The target is the bacterial sulfurtransferase TusA.

Target sequence: MSYSVKKVLDLRGVECPMNIIIAKKELEKLSRGDVVKIIVDFPAAKEDVPRSLQRDGHKILSITDLRDFTEIFVQV

Starting antibody Fv, numbered sequentially along each chain: VH: EVQLVESGGGLVKPGGSLRLSCAASGFTFSNYIFSWVRQTPEKRLEWVATILLTNALKYFPDSVQGRFTISRDNAKNSLYLQMNSLRAEDTAVYYCARPVFRRSELAIDSWGQGTTVTVSS VL: DIVMTQTPLSLSVTPGQPASISCKSSQSNSYSYGNNNVNWYLQKPGQSPQLLIYLTSKRASGVPDRFSGSGSGTDFTLKISRVEAEDVGVYYCLQADGLRLTFGGGTKVEIK

In silico complex, binder last:
Amino acid sequence: MSYSVKKVLDLRGVECPMNIIIAKKELEKLSRGDVVKIIVDFPAAKEDVPRSLQRDGHKILSITDLRDFTEIFVQV
Amino acid sequence: EVQLVESGGGLVKPGGSLRLSCAASGFTFSNYIFSWVRQTPEKRLEWVATILLTNALKYFPDSVQGRFTISRDNAKNSLYLQMNSLRAEDTAVYYCARPVFRRSELAIDSWGQGTTVTVSS
Amino acid sequence: DIVMTQTPLSLSVTPGQPASISCKSSQSNSYSYGNNNVNWYLQKPGQSPQLLIYLTSKRASGVPDRFSGSGSGTDFTLKISRVEAEDVGVYYCLQADGLRLTFGGGTKVEIK
């Protein structure tokens, strides 16, 4: 891992759109430039979460699809 | 068979602290989120806390925010509720609950037997 | 926050007669516009609550078909077509608003 992560949002077990809503609210608590690792396992979340956060102006640094979950790195 | 068994209830004075435990069996504990729900002497049910799959994310109503915390030990299949600065209003039977998503909405499909907390002078 | 208003507070029912319990929410679920649902629970004497109905109208496994749920928007109803002695206890509705769980005040059902 090459990012200095400010916070981990482990959203496994949370369905859409709840995982998106939680992610947005948690990012509002952080400062511009903070890097956040988001973990999701709901099938649509790997596309819907990064899309929604990008629409809010956050930068998607990477998306890594693993067998049982997806890791999304976001810069606020 | 899903089992949730609470323990740690008792009599405590206002301002005191108490730690509740919930031992789970019959399912893969680490795949589920959990809640604590309490039942007051007036038989009202009140949500108290929710924890996601790890200790990273926890949620509380205003009535207990800052006084209660929830935690889990996935290696021990155990859920905990730490209650601090207890008040008489916290007197209740405390249930360990397993909410599950049904069409993107939570429904509690399993409850423990409850453990009684009495906060009294 | 959502407030769930449950009526009546108590019911005394002759065995074999129907019962109806109402649950009204103060607002729709903020996470599911226009698709608002409630769950129903029964707490029999000396027991923990048990799930009867989820998604407004779906019976949980092992729940007799004399229990039915209906409703939409903010108004929901649980009906028991013929009350039996084993149906006594306190009934609760539940609405999930995201991770926040809000219960109705309960309806005690007893046999007269």

The structures and binding effects described here may be plausible, but all are computed, not measured.

## Variant 1: H:A56T/L:G98I

One swap lies in the heavy chain (H:) and one in the light chain (L:); target residues carry no prefix. H:A56 only grazes V8 and D10, and L:G98 hardly reaches M18.

Predicted binding is improved, and this variant becomes the template for further swaps. H:T56 rests against V8 and D10 and hydrogen-bonds to the D10 backbone, while L:I98 meets V14, M18 and I22. Both larger side chains probably fill unused space, though their contributions cannot be separated.

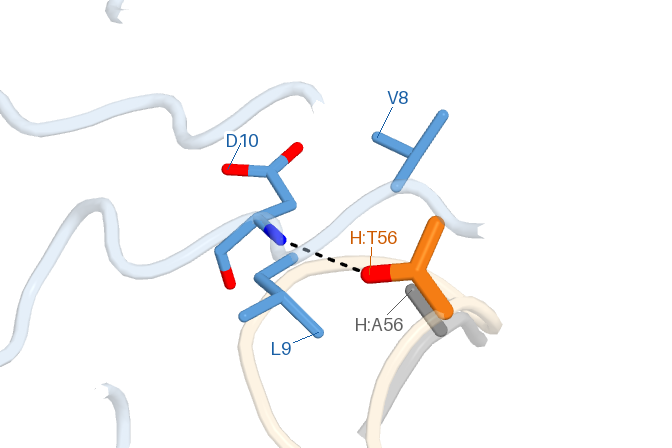
H:A56T beside V8, L9 and D10, with the old side chain gray, the new one orange and target residues blue. These views use one predicted model apiece and draw its polar contacts as dashes; only those that persist from model to model count as bonds in the text.

## Variant 2: H:T54S

In CDR-H2, H:T54 lies against D10 and hydrogen-bonds to it. With serine, predicted affinity increases, and the swap joins the template. H:S54 keeps the same interactions, while L:L99 loses touch with I22. The contacts do not explain the gain, although the hydroxyl may settle more easily without a neighboring methyl group.

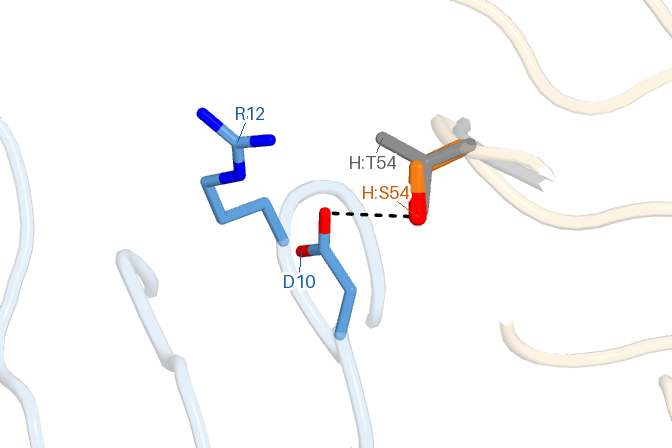
H:T54S with target residues D10 and R12.

## Variant 3: L:L99Q

A polar amide replaces the CDR-L3 leucine that leans on K25. Predicted affinity falls sharply, so the template keeps leucine. L:Q99 contacts I22 instead, and an amide against that hydrocarbon probably gives up water without compensation.

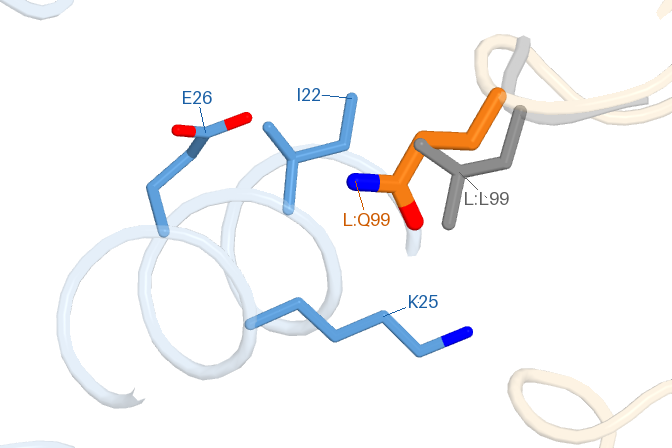
L:L99Q near I22, K25 and E26.

## Variant 4: H:S54K/H:L57Y

Two CDR-H2 residues grow: H:S54, bonded to D10, and H:L57, which lies across L9, L11 and E26. By the model, this variant is far less likely to bind, and it is dropped. No reliable bound arrangement emerges. Lysine could in principle pair with D10, but either bulky replacement may crowd the target's strand.

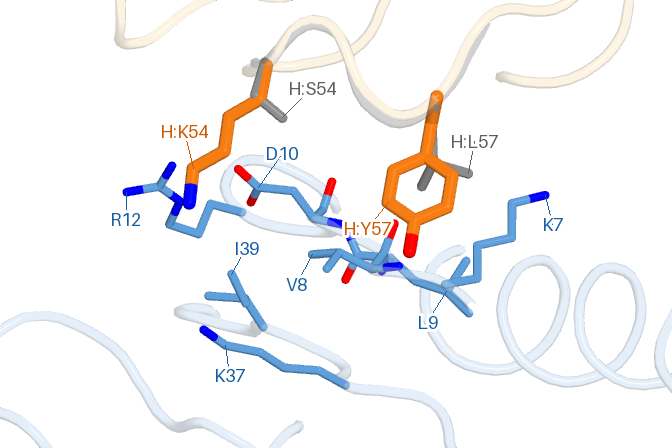
H:S54K/H:L57Y laid onto the template's pose, near V8, L9, D10 and R12.

## Variant 5: H:S54T/L:D97P

Threonine returns in place of the serine bonded to D10, and proline replaces L:D97, a CDR-L3 neighbor of M18. The pair is predicted to be harmful and is not kept.

H:T54 touches D10 without a hydrogen bond, and L:P97 has no lasting contact. L:I98 gives up M18 and I22 for I21, while H:L106 and L:L99 reach M18. Proline may reshape the loop, but undoing the earlier serine swap could be explanation enough.

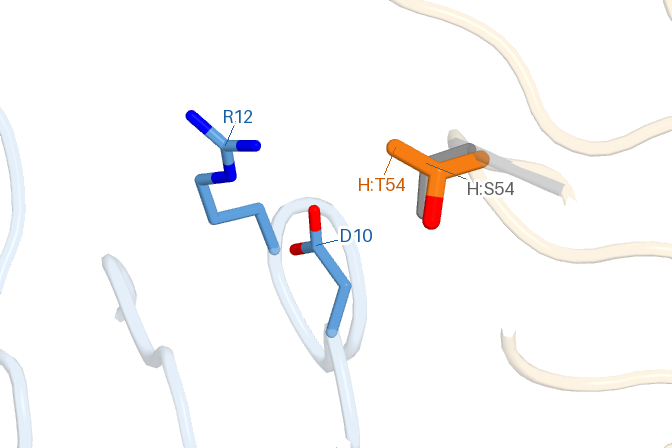
H:S54T beside D10 and R12.

## Variant 6: H:S54T/H:L57V

The same swap at the D10 contact now accompanies a shortening of H:L57, which spans L9, L11 and E26. Predicted binding is greatly reduced, and the template stands. H:T54 keeps the hydrogen bond, but H:V57 reaches only L9. Lost nonpolar coverage probably adds to the cost of threonine.

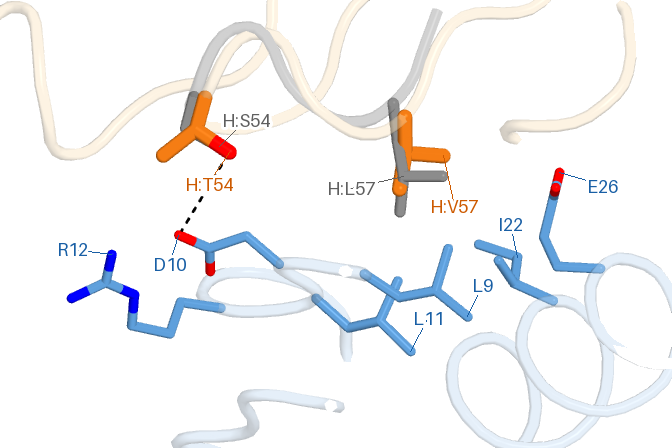
H:S54T/H:L57V facing L9, D10, L11 and E26.

## Variant 7: H:L53S/H:S54A

Adjacent CDR-H2 side chains shrink: H:L53 covers R12 and G13, and H:S54 offers its hydroxyl to D10. Predicted affinity decreases steeply, and neither swap is retained.

H:S53 hydrogen-bonds to the R12 backbone, but H:A54 merely touches D10, and H:T56 loses its hold on V8 and D10. The new bond apparently cannot make up for a loop loosened from the strand.

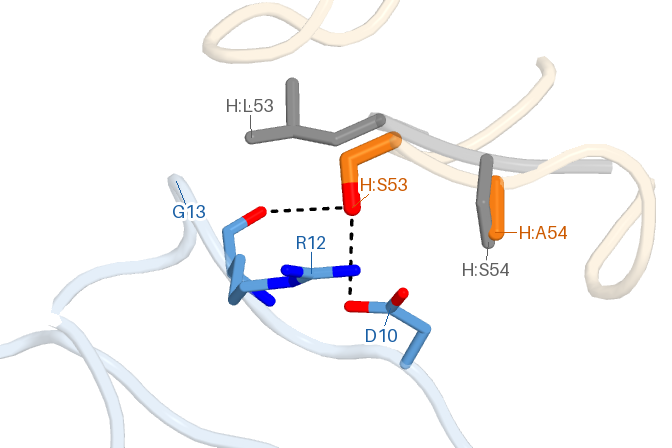
H:L53S/H:S54A alongside D10, R12 and G13.

## Variant 8: H:F101L/L:Y33W

H:F101 in CDR-H3 sits against V14 and E15, and L:Y33 in CDR-L1 against P17 and I21. Predicted binding is essentially unchanged, and the template stays as it is.

H:L101 just brushes G13, and L:W33 retains P17. H:S104 loses its hydrogen bonding to E15 and H:L53 leaves G13, while L:L99 gains M18. The lost contacts may matter little, or the changes may offset each other.

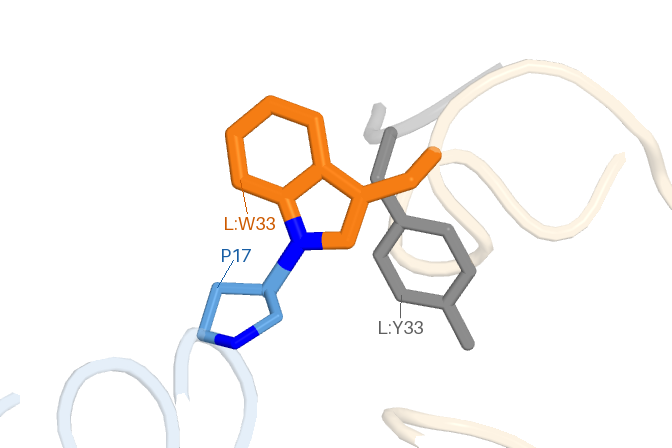
L:Y33W beside P17, with the template laid onto the variant's pose.

## Variant 9: H:Y59H/L:L99F

H:Y59 in CDR-H2 touches and hydrogen-bonds to E26, while L:L99 contacts K25 on the same helix. The swaps are predicted to be very harmful and are discarded. The binder cannot be placed with confidence, so the cause is uncertain. Histidine may be too polar for its site, or phenylalanine too bulky beside the helix.

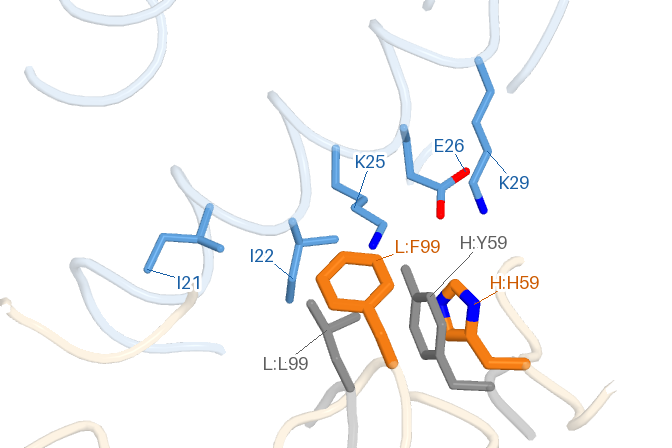
H:Y59H/L:L99F near I21, I22, K25, E26 and K29.

## Variant 10: H:R103Y

H:R103 in CDR-H3 makes only glancing contact with E15. With tyrosine there, predicted affinity falls, so arginine stays. H:Y103 is just as peripheral, but L:Y33 leaves P17, L:L99 moves from K25 to I22, and L:I98 gains I21. Arginine's charge may attract E15 even without close contact.

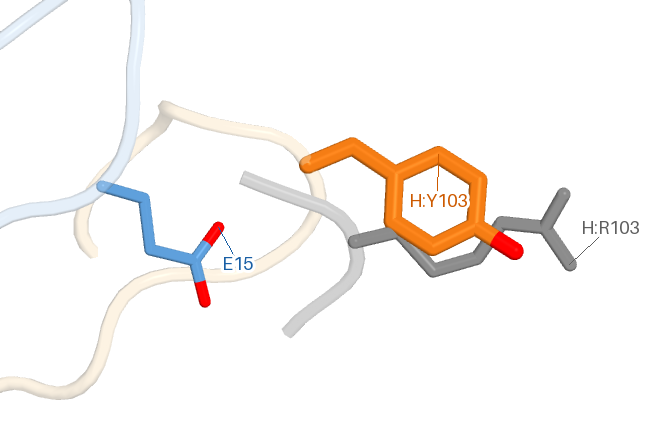
H:R103Y and target residue E15.

## Variant 11: H:L53E/H:F101Y

Both positions face one target loop, H:L53 at R12 and G13, and H:F101 at V14 and E15. The model makes this variant much less likely to bind, and it is set aside. There is no trustworthy pose to inspect. Although glutamate might attract R12, burying a carboxylate or an extra hydroxyl against this loop could be costly.

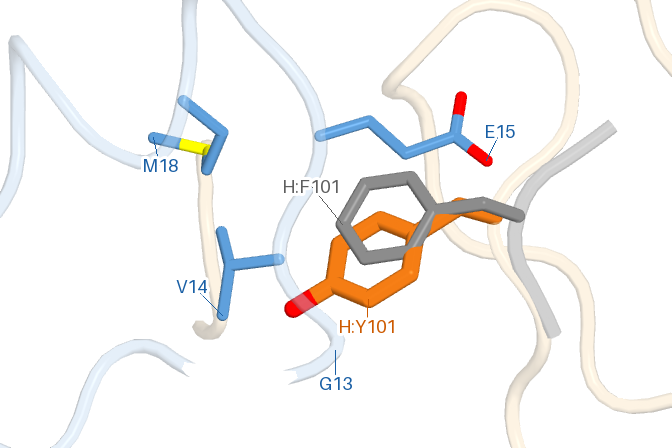
H:F101Y laid onto the template's pose, near G13, V14, E15 and M18.

## Variant 12: H:S54T/L:N37F

H:S54 bonds to D10, whereas L:N37 in CDR-L1 has no persistent target contact. Predicted affinity decreases greatly, and the template is retained.

H:T54 still bonds to D10, and L:F37 finds no steady partner. Elsewhere, contacts with G13, E15 and P17 are lost as CDR-L3 gains others on the helix. Beyond the cost of threonine, the new ring may disturb the binder's loops indirectly.

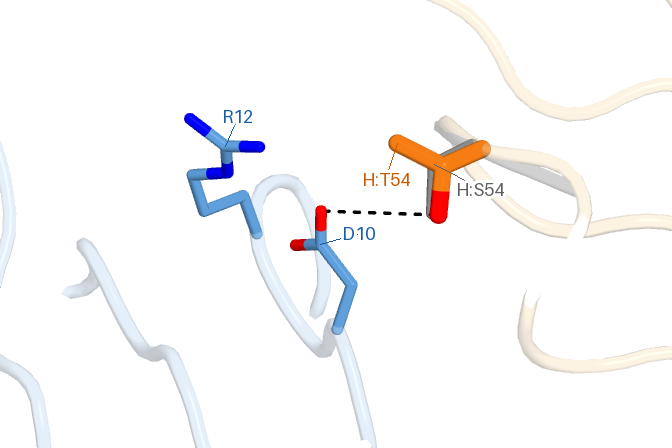
H:S54T shown with D10 and R12.

## Variant 13: H:S54M/H:L57I

Methionine replaces the serine at D10, and isoleucine the leucine over L9, L11 and E26. Predicted binding is strongly reduced, so neither is carried forward. No dependable complex is modelled. Loss of the small hydroxyl-bearing side chain is a plausible cause, as is branching nearer the backbone at H:57.

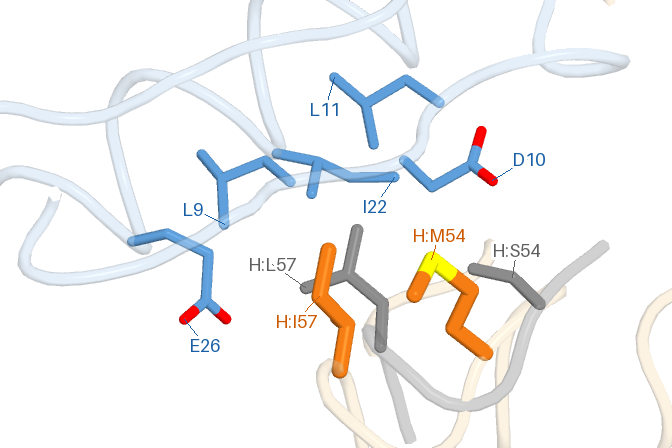
H:S54M/H:L57I near L9, D10, L11, I22 and E26.

## Variant 14: H:T56S/L:I98P

H:T56 holds V8 and D10, while L:I98 covers V14, M18 and I22. Predicted affinity falls a long way, and the template keeps both residues.

H:S56 hydrogen-bonds to the backbone of V8 and D10, but L:P98 retains only M18, and light-chain contacts with P17 and K25 disappear. Uncovering the hydrophobic patch is a likely cost, though neither swap is tested alone.

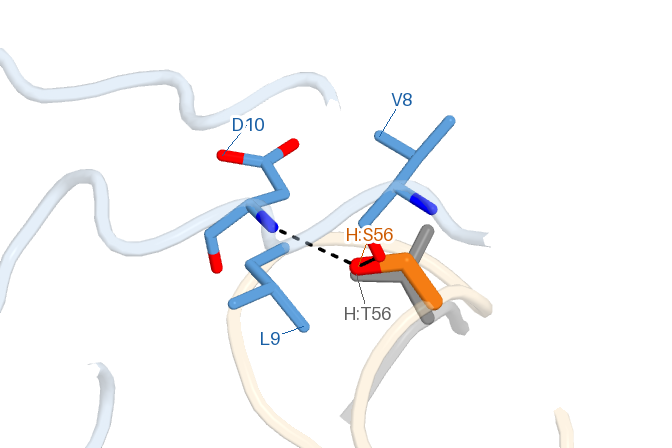
H:T56S beside V8, L9 and D10.

## Variant 15: H:I33F/H:Y59F

H:I33 in CDR-H1 skims G13 and V14, and H:Y59 hydrogen-bonds to E26. Together the swaps are predicted to be helpful, and this variant becomes the template.

H:F33 lies firmly against G13 and V14, while H:F59 and H:L57 both reach I22. Glycine, lacking a side chain, leaves room for a ring to approach. The added nonpolar contact seems to outweigh the hydrogen bonding lost between H:Y59 and E26 and between H:S104 and E15, but neither swap can be credited alone.

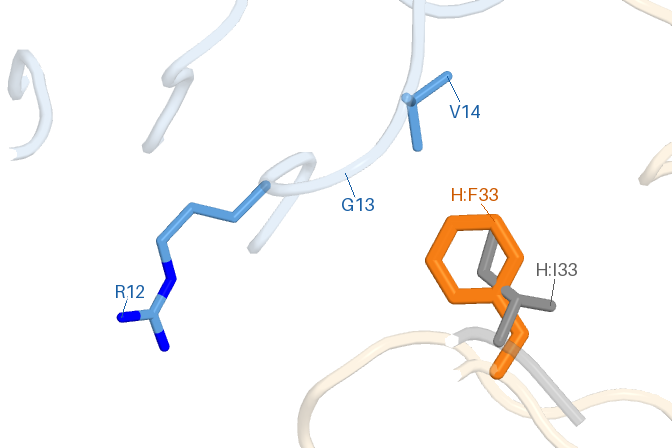
H:I33F next to R12, G13 and V14.

## Variant 16: H:L57A/H:S104D

H:L57 now spans L9, L11, I22 and E26, while H:S104 in CDR-H3 lightly touches E15, C16 and P17. This variant is far less likely to bind, by the model, and is not adopted.

H:A57 scarcely reaches L9 and D10, H:D104 has no stable contact, and H:T56 sits less closely on D10. Alanine probably leaves a hydrophobic gap, and aspartate may be repelled by E15.

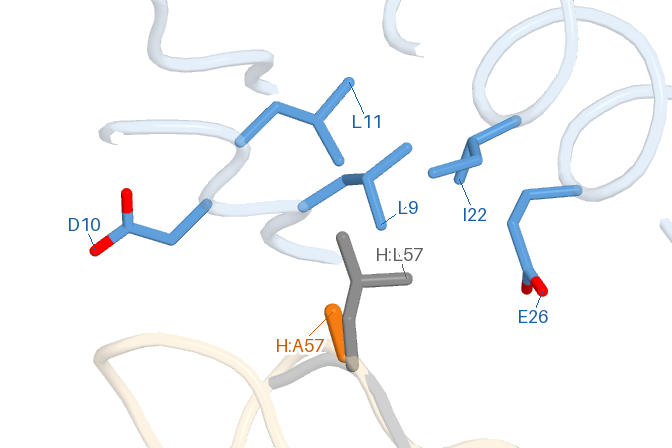
H:L57A facing L9, D10, L11, I22 and E26.

## Variant 17: H:F33M/L:Y31T

Two aromatic residues are replaced: H:F33, over G13 and V14, and L:Y31 of CDR-L1, over M18 and I21. Predicted binding is reduced, so both rings stay. H:M33 only grazes G13, L:T31 makes no steady contact, and L:D97 loses M18. The replacements probably cover these surfaces less well than broad rings do.

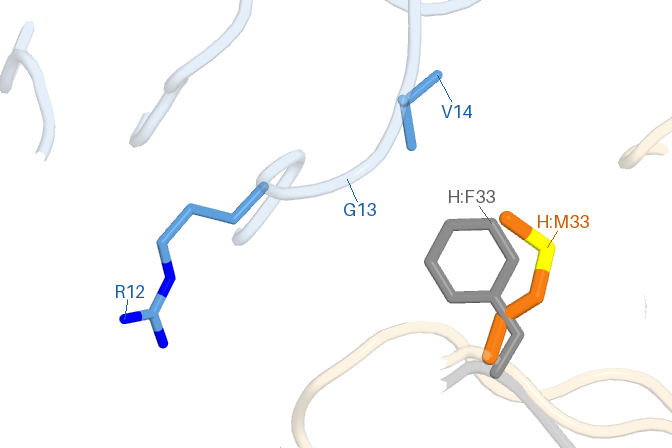
H:F33M next to R12, G13 and V14.

## What the target favors

The best design is variant 15, which carries H:I33F/H:T54S/H:A56T/H:Y59F/L:G98I. Its predicted binding is greatly improved over the start, and its interface is modelled with confidence.

Final sequence: VH: EVQLVESGGGLVKPGGSLRLSCAASGFTFSNYFFSWVRQTPEKRLEWVATILLSNTLKFFPDSVQGRFTISRDNAKNSLYLQMNSLRAEDTAVYYCARPVFRRSELAIDSWGQGTTVTVSS VL: DIVMTQTPLSLSVTPGQPASISCKSSQSNSYSYGNNNVNWYLQKPGQSPQLLIYLTSKRASGVPDRFSGSGSGTDFTLKISRVEAEDVGVYYCLQADILRLTFGGGTKVEIK

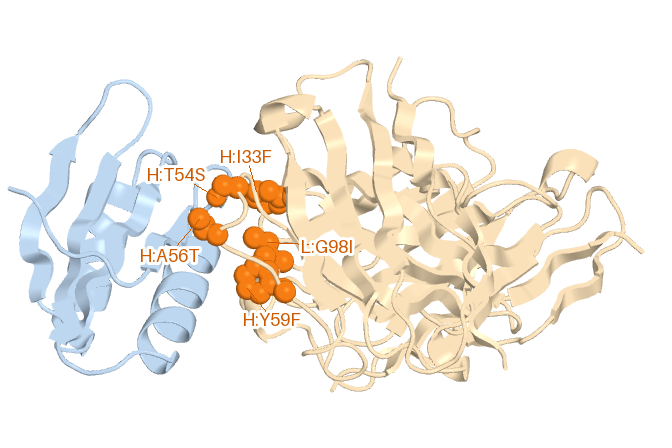
The final complex, with TusA pale blue, the binder pale orange and side chains that differ from the start as orange spheres.

The predictions favor small hydroxyl-bearing residues along the target's strand: serine at H:54 for D10, and threonine at H:56 for V8 and the D10 backbone. Elsewhere they mostly favor well-fitted hydrophobic side chains. Leucine suits H:53 beside R12, H:57 across L9, L11 and I22, and L:99 beside M18 and K25, while isoleucine at L:98 bridges V14, M18 and I22. Aromatic rings suit H:33 over G13 and V14, H:59 against I22, and L:31 against M18 and I21.

The predictions disfavor enlarging H:54, shortening H:57, placing polar residues at H:53 or L:99, putting proline at L:97 or L:98, and trading the arginine near E15 for tyrosine. Only the preferences for serine over threonine at H:54, leucine over glutamine at L:99 and arginine over tyrosine at H:103 rest on single swaps; the others are inferred from pairs.